The target is the LicB_2 protein from Weissella: MAEKTIMLACAAGMSTSMLVKKMQDAAKAAGKDYEIFATSTSDVDEKLASSNKPDVVLLGPQVSYMKKEIQAKTDAAGVPLDVINMMDYGMMKGDNVLKTAEALIS

The starting binder is a nanobody, numbered sequentially along its chain: AVQLQASGGGFVQPGGSLRLSCAASGFTRRILLMGWFRQAPGKEREFVSIISVESGSTYYADSVKGRFTISRDNSKNTVYLQMNSLRAEDTATYYCAAIVILEGGRVSDYYYWGQGTQVTVSS

The two are predicted to dock like this:
């Protein structure tokens, strides 16, 4: 069982998969046992109600216009939300994105 | 249709230089970021460099700092990657990527992975 679960809510695409991989690598390098995955913004309700409920949700910058809508869902579930920094996304800085998630969990 | 055309690759000896170009066309909206990734056979695609269109700020992977320089032609949607002091480990297909603002202010998926341009560094 993972120590914490971090969910990215994004549009589908190759860039999201690369970022998740980089975050997983950074967690592994830091000795953290995190479950990190991405889902479609349309599946957020399902994931928040599931047995794999995340401890934090990070919203991809390409869907930042949905922040208010997603925030209402995460607030109702007691899960923190933030939007991924555009430059961190662009550089695939998985360590920086992971730090953002960690700050929200604590 | 959105097009990112990368060119300027080639065969070069270690210590040599190449200059890559990436021309963006077909965008009806503003480009936010442009940059370069590379992928060697059997390896993960890795970040090389990006430039912010608005600010002109540049960022580099640690492995290329001091050797590669990204720049942009302000009058065009074109970026350049000047690669100096090339090493065998720089051998890869180099891909141009862009992030744009679409209609309604939405941000695109970051990367268009067309054909790329091959850079081969070998003695």
């Amino acid at each position: 069982m993972a120590e914490k679960t971090i969910m990215l809510a994004c549009a589908a695409g190759m860039s999201t998969s690369m970022l998740v991989k980089k975050m997983q690598d950074a967690a592994k390098a830091a000795g953290k046992d995190y479950e990190i995955f991405a889902t479609s913004t349309s599946d957020v309700d399902e994931k928040l109600a599931s047995s794999n409920k995340p401890d934090v949700v990070l919203l991809g910058p390409q869907v930042s216009y949905m922040k208010k809508e997603i925030q209402a869902k995460t607030d109702a579930a007691g899960v923190p939300l933030d939007v991924i920094n555009m430059m961190d996304y662009g550089m695939m800085k998985g360590d920086n994105v992971l730090k953002t998630a960690e700050a929200l969990i604590s | 249709a959105v097009q990112l055309q990368a060119s300027g690759g080639g065969f070069v000896q270690p210590g040599g230089s190449l200059r890559l170009s990436c021309a963006a066309s077909g965008f009806t909206r503003r480009i936010l970021l442009m940059g370069w990734f590379r992928q060697a056979p059997g390896k993960e695609r890795e970040f090389v460099s990006i430039i912010s269109v608005e600010s002109g700020s540049t960022y580099y992977a640690d492995s290329v700092k001091g050797r590669f320089t990204i720049s942009r032609d302000n009058s065009k949607n074109t970026v350049y990657l000047q690669m100096n002091s090339l090493r065998a480990e720089d051998t890869a297909t180099y891909y141009c990527a862009a992030i744009v603002i679409l209609e309604g202010g939405r941000v695109s998926d970051y990367y268009y992975w067309g054909q790329g341009t091959q850079v081969t560094v070998s003695s």

Every structure and binding outcome described here is a prediction from computer modelling, with nothing measured.

The CDR3 mutation V107→L in the binder is predicted to leave binding to the target about as it is. Valine rests against target Q62, and the longer leucine keeps that contact while also reaching target M86. Elsewhere, binder I50 loses its contact with target M87, so the gain and the loss may offset each other. The starting design remains the baseline.

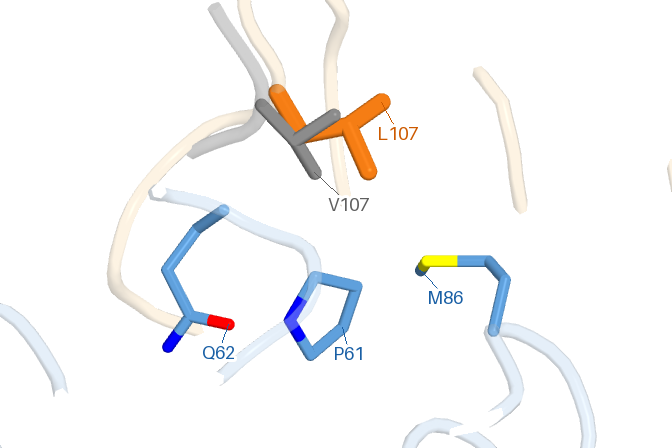
V107→L beside target P61, Q62 and M86, with the old side chain in gray, the new one in orange and target residues in blue. Dashes in these pictures mark polar contacts in a single prediction; the discussion ignores those that don't recur across predictions.

For this binder, I50→V in CDR2 is computed to be binding-neutral. Isoleucine lies against target M87 and M91, whereas valine, a carbon smaller, only grazes M87. Hydrogen bonds also rearrange in CDR3: binder Y111 loses its bonds to target S15 and G90, while binder D109 and Y110 gain bonds to target Y89 and G90, respectively. The changes may roughly balance, and the mutation is not kept.

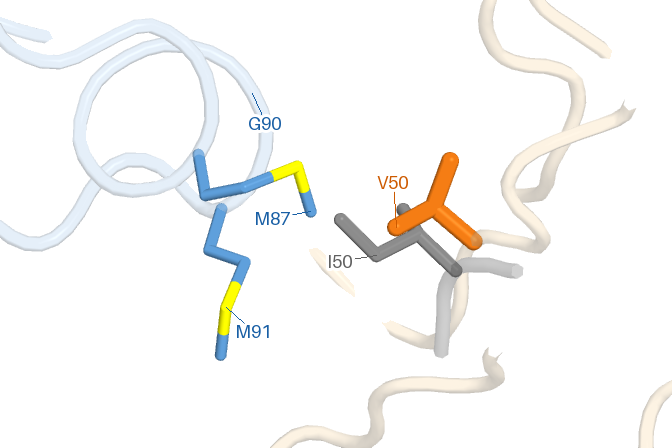
I50→V beside target M87, G90 and M91.

Y59→I/R106→V renders the binder less potent in its predicted binding. In the baseline, Y59 of CDR2 covers target M87 and M91, and R106 of CDR3 both leans on target Y65 and hydrogen-bonds to it. Valine cannot supply that side-chain bond, but the mutant has no reliably modelled position on the target, and the loss cannot be assigned to either mutation. Neither is kept.

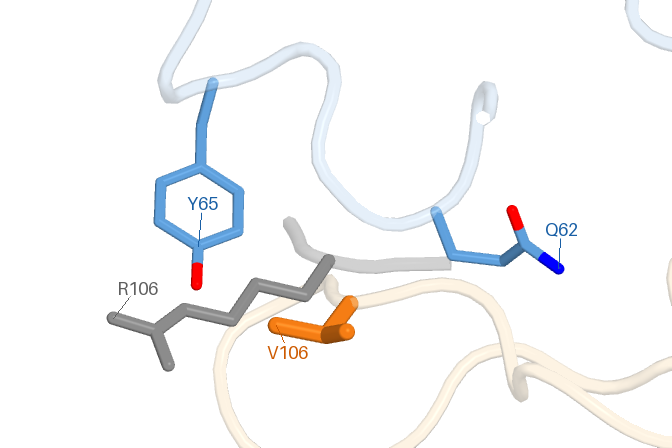
R106→V beside target Q62 and Y65.

The CDR3 mutation Y110→F in the binder is predicted to weaken binding. Tyrosine sits against target S15, M86 and Y89, and phenylalanine differs only in lacking the hydroxyl. This suggests that a polar group is useful here, although the mutant cannot be placed with enough certainty to show why. The baseline stands.

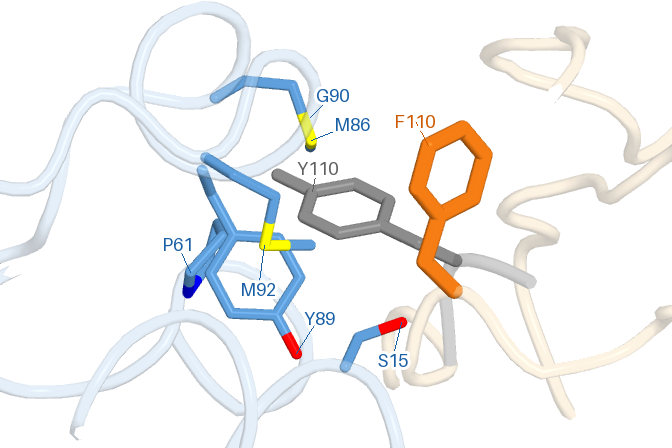
Y110→F among target S15, M86, Y89 and their neighbours.

For this binder, Y110→D greatly helps predicted binding. The binder shifts on the target, and aspartate gives up the ring's contacts with target M86 and Y89. It instead tucks against target G13 and hydrogen-bonds to the backbone of M14 and S15 and to the S15 side chain. These residues lie where a loop enters a helix, whose exposed backbone NH groups and partial positive charge probably make a good seat for a carboxylate.

In the shifted complex, binder D109 also meets target A11 and bonds through its backbone to target Q62, and binder E44 settles against target K21. Binder Y111 loses its backbone bond to target S15. This mutant becomes the baseline.

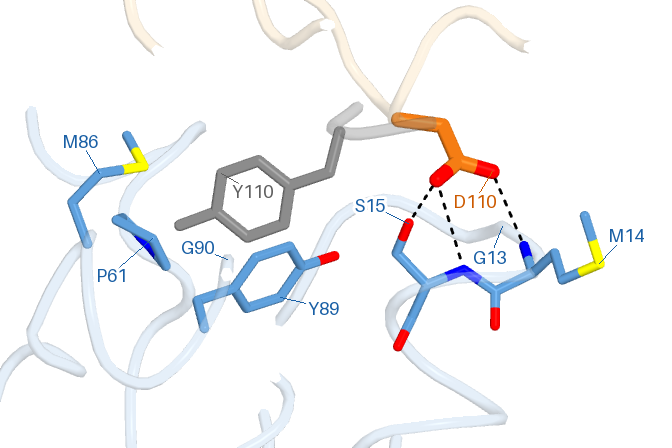
Y110→D with target residues including G13, M14, S15, M86 and Y89.

D110→E is expected to render the binder less potent at binding the target. Glutamate keeps the negative charge and still touches target S15, but the hydrogen bonds to target M14 and S15 disappear, as does the contact with G13. Its extra methylene probably carries the carboxylate out of position, implying that charge alone is insufficient. Aspartate stays.

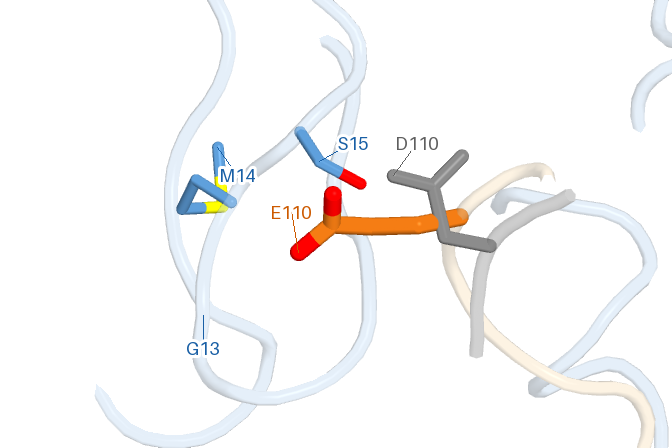
D110→E beside target G13, M14 and S15.

The paired CDR3 mutations D110→L/Y111→T in the binder sharply weaken predicted binding. Leucine has no side-chain acceptor to offer the start of the target helix. Threonine lacks the reach of the tyrosine, which lies against target G90 and M92 and bonds to the G90 backbone. Either loss could matter, but no dependable complex emerges and the effects cannot be separated. Both mutations are dropped.

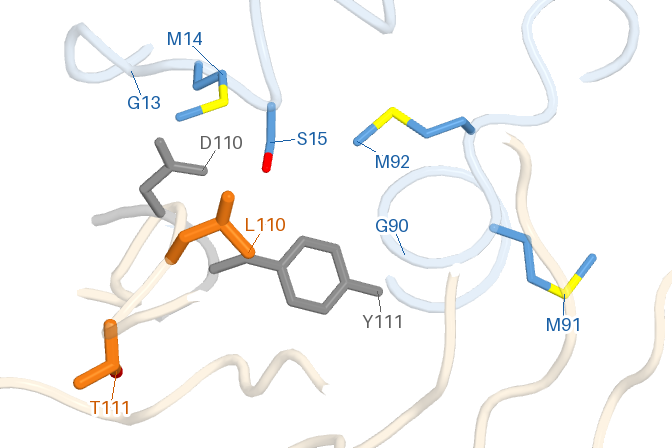
D110→L/Y111→T with target G13 to S15 and G90 to M92.

For this binder, which now carries D110, V107→L helps predicted binding. Valine already touches target Q62 and M86 in this baseline. Leucine keeps both and extends to target P61, while binder I99 gains contact with target M86. The same mutation is neutral in the starting design, so its value seems to depend on the placement that comes with D110. Leucine joins the baseline.

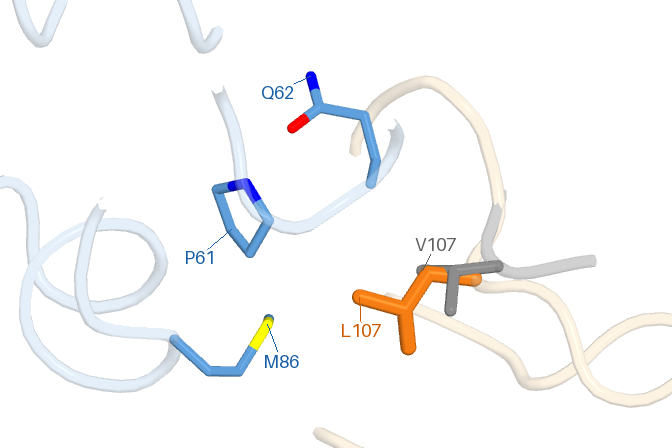
V107→L beside target P61, Q62 and M86.

D109→F renders the binder less potent in its computed binding. Either residue rests on target A11 and hydrogen-bonds through its own backbone to target Q62, so the contacts do not explain the decline. The larger, nonpolar ring finds no new partner, and D109 is retained.

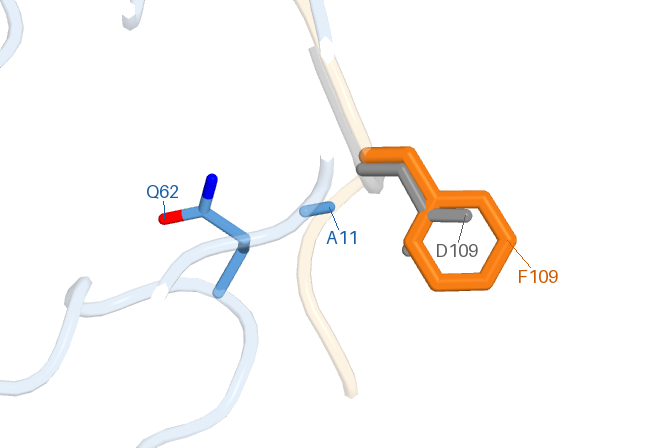
D109→F beside target A11 and Q62.

The CDR3 mutation D110→I in the binder is predicted to weaken binding severely. Isoleucine touches target S15, Q62 and Y89 but makes none of aspartate's hydrogen bonds. The binder shifts, gaining some contacts and losing others, including that of its I99 with target M86. Nonpolar packing appears to be a poor substitute for satisfying the polar groups at the helix start. The baseline is unchanged.

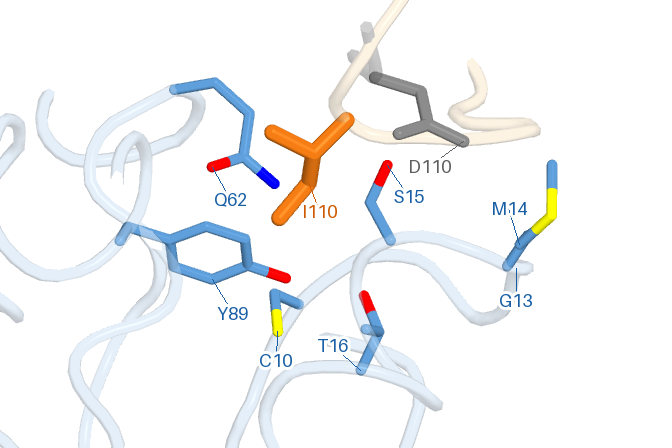
D110→I with target residues including G13, M14, S15, Q62 and Y89.

For this binder, Y59→G is predicted to be binding-neutral. Removing the ring gives up its packing against target M87 and M91, leaving only a faint contact with M91. Binder I50 gains target G90, while binder L33, E44 and R45 lose packing against target M87, K21 and M18, respectively. The tyrosine thus seems dispensable despite its place in the interface, but the mutant does not replace the baseline.

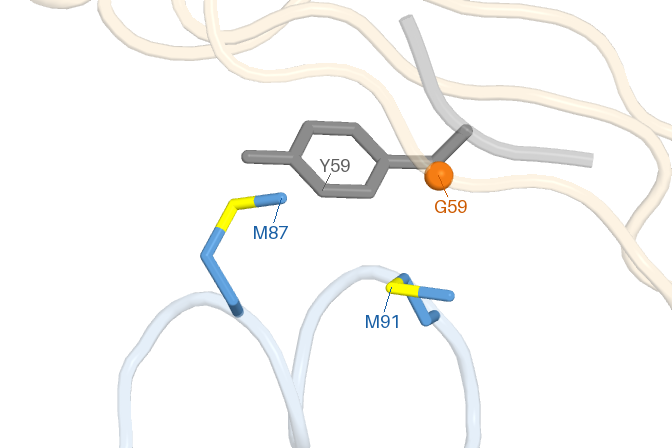
Y59→G beside target M87 and M91.

L33→A/Y111→D renders the binder far less potent in its modelled binding. L33 of CDR1 lies against target M86 and M87, whereas alanine scarcely reaches M86. Aspartate at 111 holds no lasting contact where tyrosine engages target G90 and M92. The binder moves, bringing its L102 to target Q62 but pulling its R106 and L107 off their partners. Lost nonpolar packing is a plausible cause, though each mutation's share is unknown. Neither is carried forward.

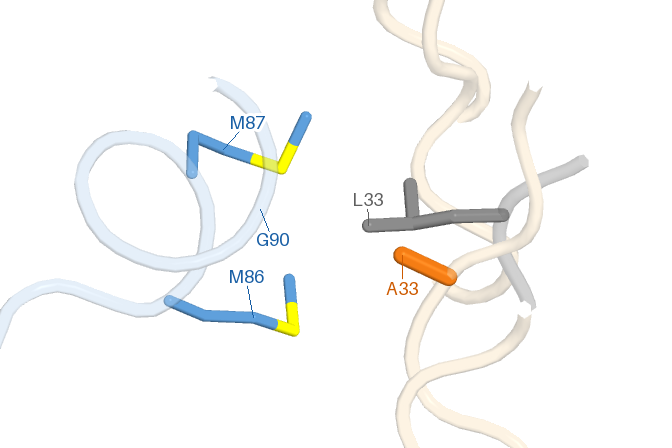
L33→A beside target M86, M87 and G90.

The CDR3 mutation R106→F in the binder greatly weakens predicted binding. Both side chains lie against target Y65, so the contacts offer no clear explanation. Arginine's charge, flexibility or ability to donate hydrogen bonds may suit the tyrosine in a way that a neutral ring cannot. Arginine stays.

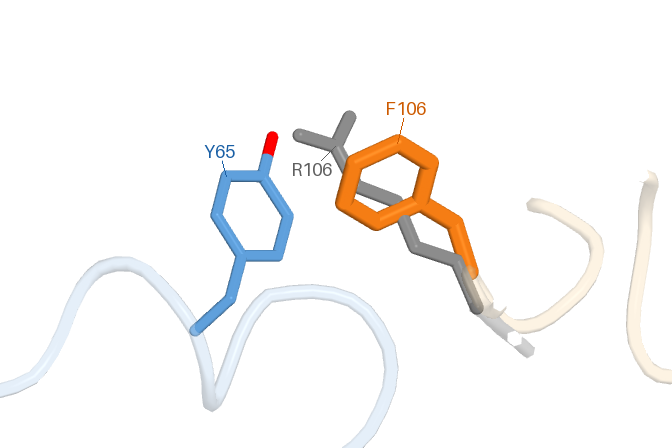
R106→F beside target Y65.

For this binder, Y111→R is expected to hinder binding severely. Tyrosine combines a flat surface against target G90 and M92 with a hydrogen bond to the G90 backbone. Arginine can also donate hydrogen bonds, but its flexible, charged side chain may fit poorly beside methionine. The mutant yields no trustworthy complex in which to check this, and Y111 is retained.

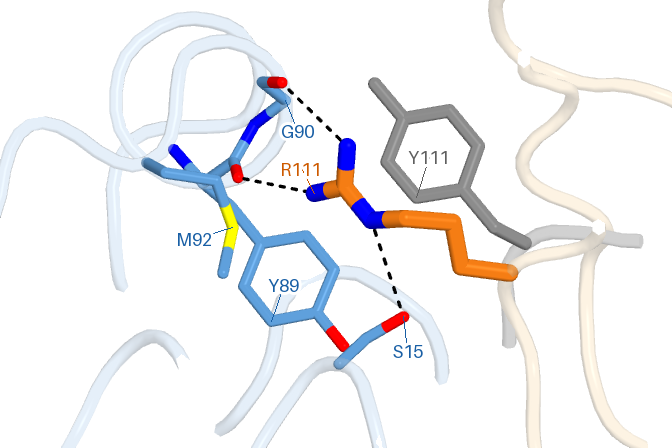
Y111→R among target S15, Y89, G90 and M92.

R106→S renders the binder much less potent in its predicted binding. Serine is probably too short to reproduce arginine's contact with target Y65, although the mutant's placement is uncertain. Together with the phenylalanine result, this suggests that neither polarity nor bulk alone replaces a long, positively charged side chain. The baseline stands.

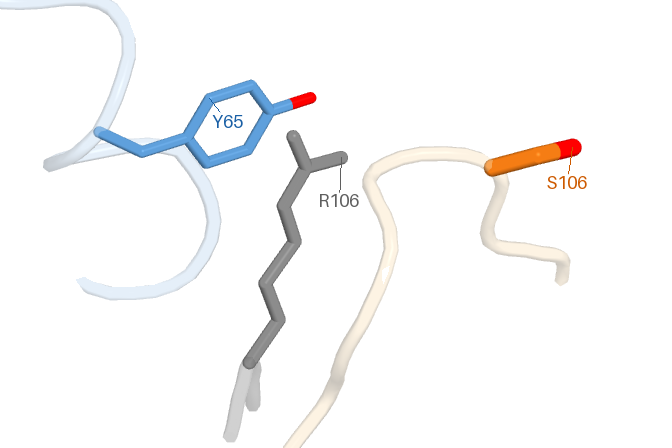
R106→S beside target Y65, with the mutant laid onto the baseline's pose.

The paired CDR3 mutations R106→D/S108→T in the binder are computed to weaken binding greatly. Aspartate shortens the side chain facing target Y65 and reverses its charge, while threonine adds a methyl to a serine that only brushes target Q62. No reliable bound arrangement is found. The result fits the other losses of R106, but a contribution from threonine cannot be excluded. Both mutations are dropped.

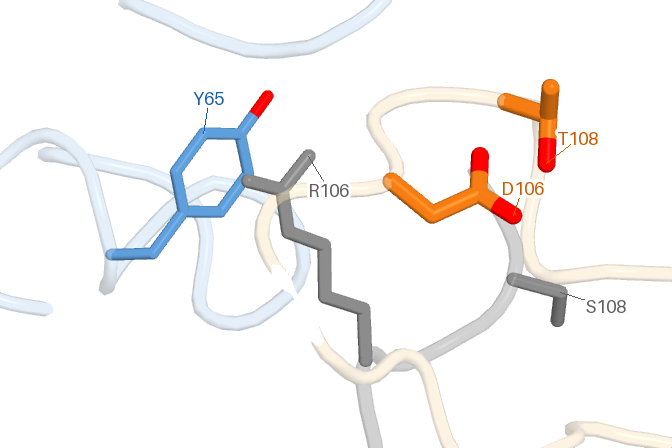
R106→D/S108→T near target Y65, with the mutant laid onto the baseline's pose.

For this binder, Y59→G/L107→I helps predicted binding. Glycine only skims target M87 and M91, and isoleucine keeps target Q62 and M86 while giving up P61. Binder F47 and I50 gain contacts with target M92 and G90, respectively, and binder L33, E44 and R45 lose the same packing as with Y59→G alone. Since that single mutation is neutral, the benefit may come from isoleucine's branching or from the combination; the contacts do not settle which. Both mutations enter the baseline.

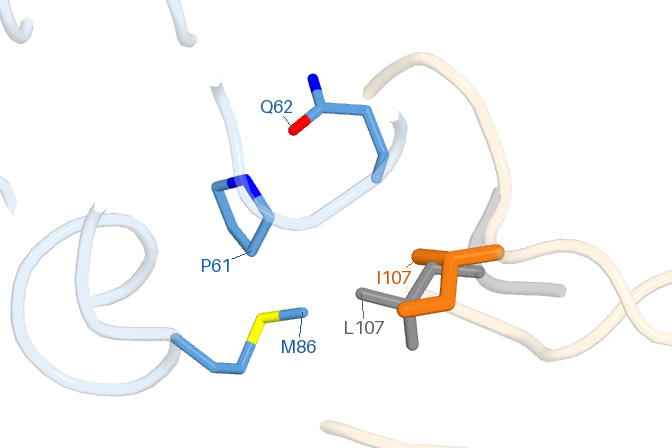
L107→I beside target P61, Q62 and M86.

D110→Y is predicted to render the binder far less potent at binding the target. The restored tyrosine makes only glancing contact with target M14 and S15, where aspartate is hydrogen-bonded, and binder D109 loses its backbone bond to target Q62. This supports the idea that D110 both grips the helix start and positions the neighbouring stretch of CDR3. Aspartate is kept.

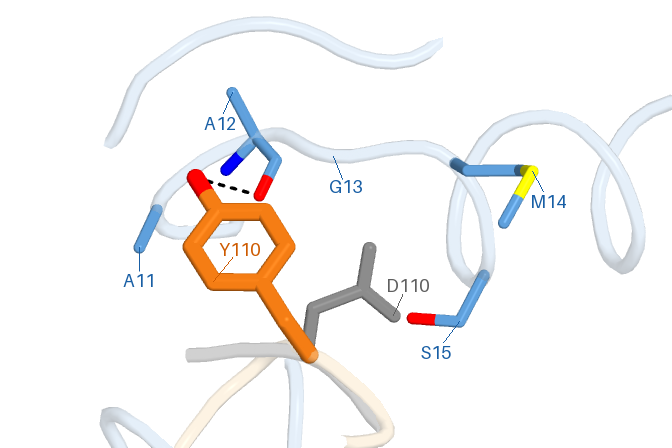
D110→Y beside target A11, A12, G13, M14 and S15.

The best design overall carries Y59→G/V107→I/Y110→D relative to the start. Its predicted binding is far better, and its interface is modelled with confidence. Its sequence is: AVQLQASGGGFVQPGGSLRLSCAASGFTRRILLMGWFRQAPGKEREFVSIISVESGSTGYADSVKGRFTISRDNSKNTVYLQMNSLRAEDTATYYCAAIVILEGGRISDDYYWGQGTQVTVSS

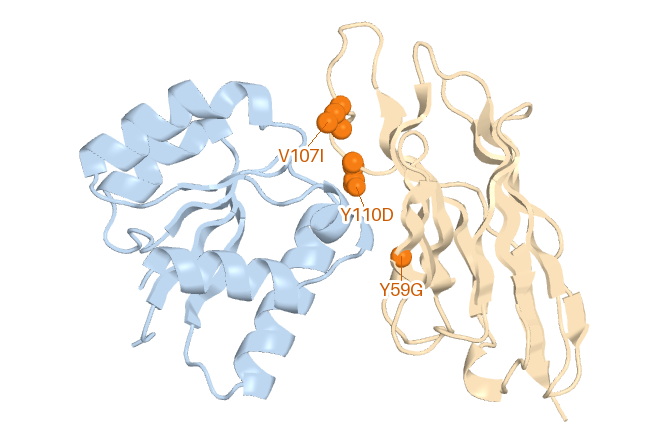
The whole final complex, with the target in pale blue, the binder in pale orange and the side chains that differ from the start as orange spheres.

Against this target, the predictions favor above all an aspartate at binder position 110, where a short carboxylate can accept hydrogen bonds from the helix beginning at target M14 and S15. Around it, they favor arginine at 106 against target Y65, tyrosine at 111 against target G90 and M92, and aspartate over phenylalanine at 109. Position 107 suits a branched nonpolar residue beside target Q62 and M86: leucine improves on valine once D110 is present, and isoleucine paired with glycine at 59 does better still.

The target's exposed methionines are covered largely by nonpolar and aromatic side chains, most of them not varied here. Binder L32 and L33 meet target M86, binder F37, F47 and I50 cover target M18, M91 and M92 between them, and binder W113 joins R45 against target M14. Binder positions 50 and 59 each tolerate a smaller residue. What the predictions disfavor is a longer acid or a bulky neutral residue at 110, a ring or a short side chain in place of R106, and arginine in place of Y111. Their preferred binder pairs nonpolar cover for the methionines with a precisely placed acid at the start of the helix.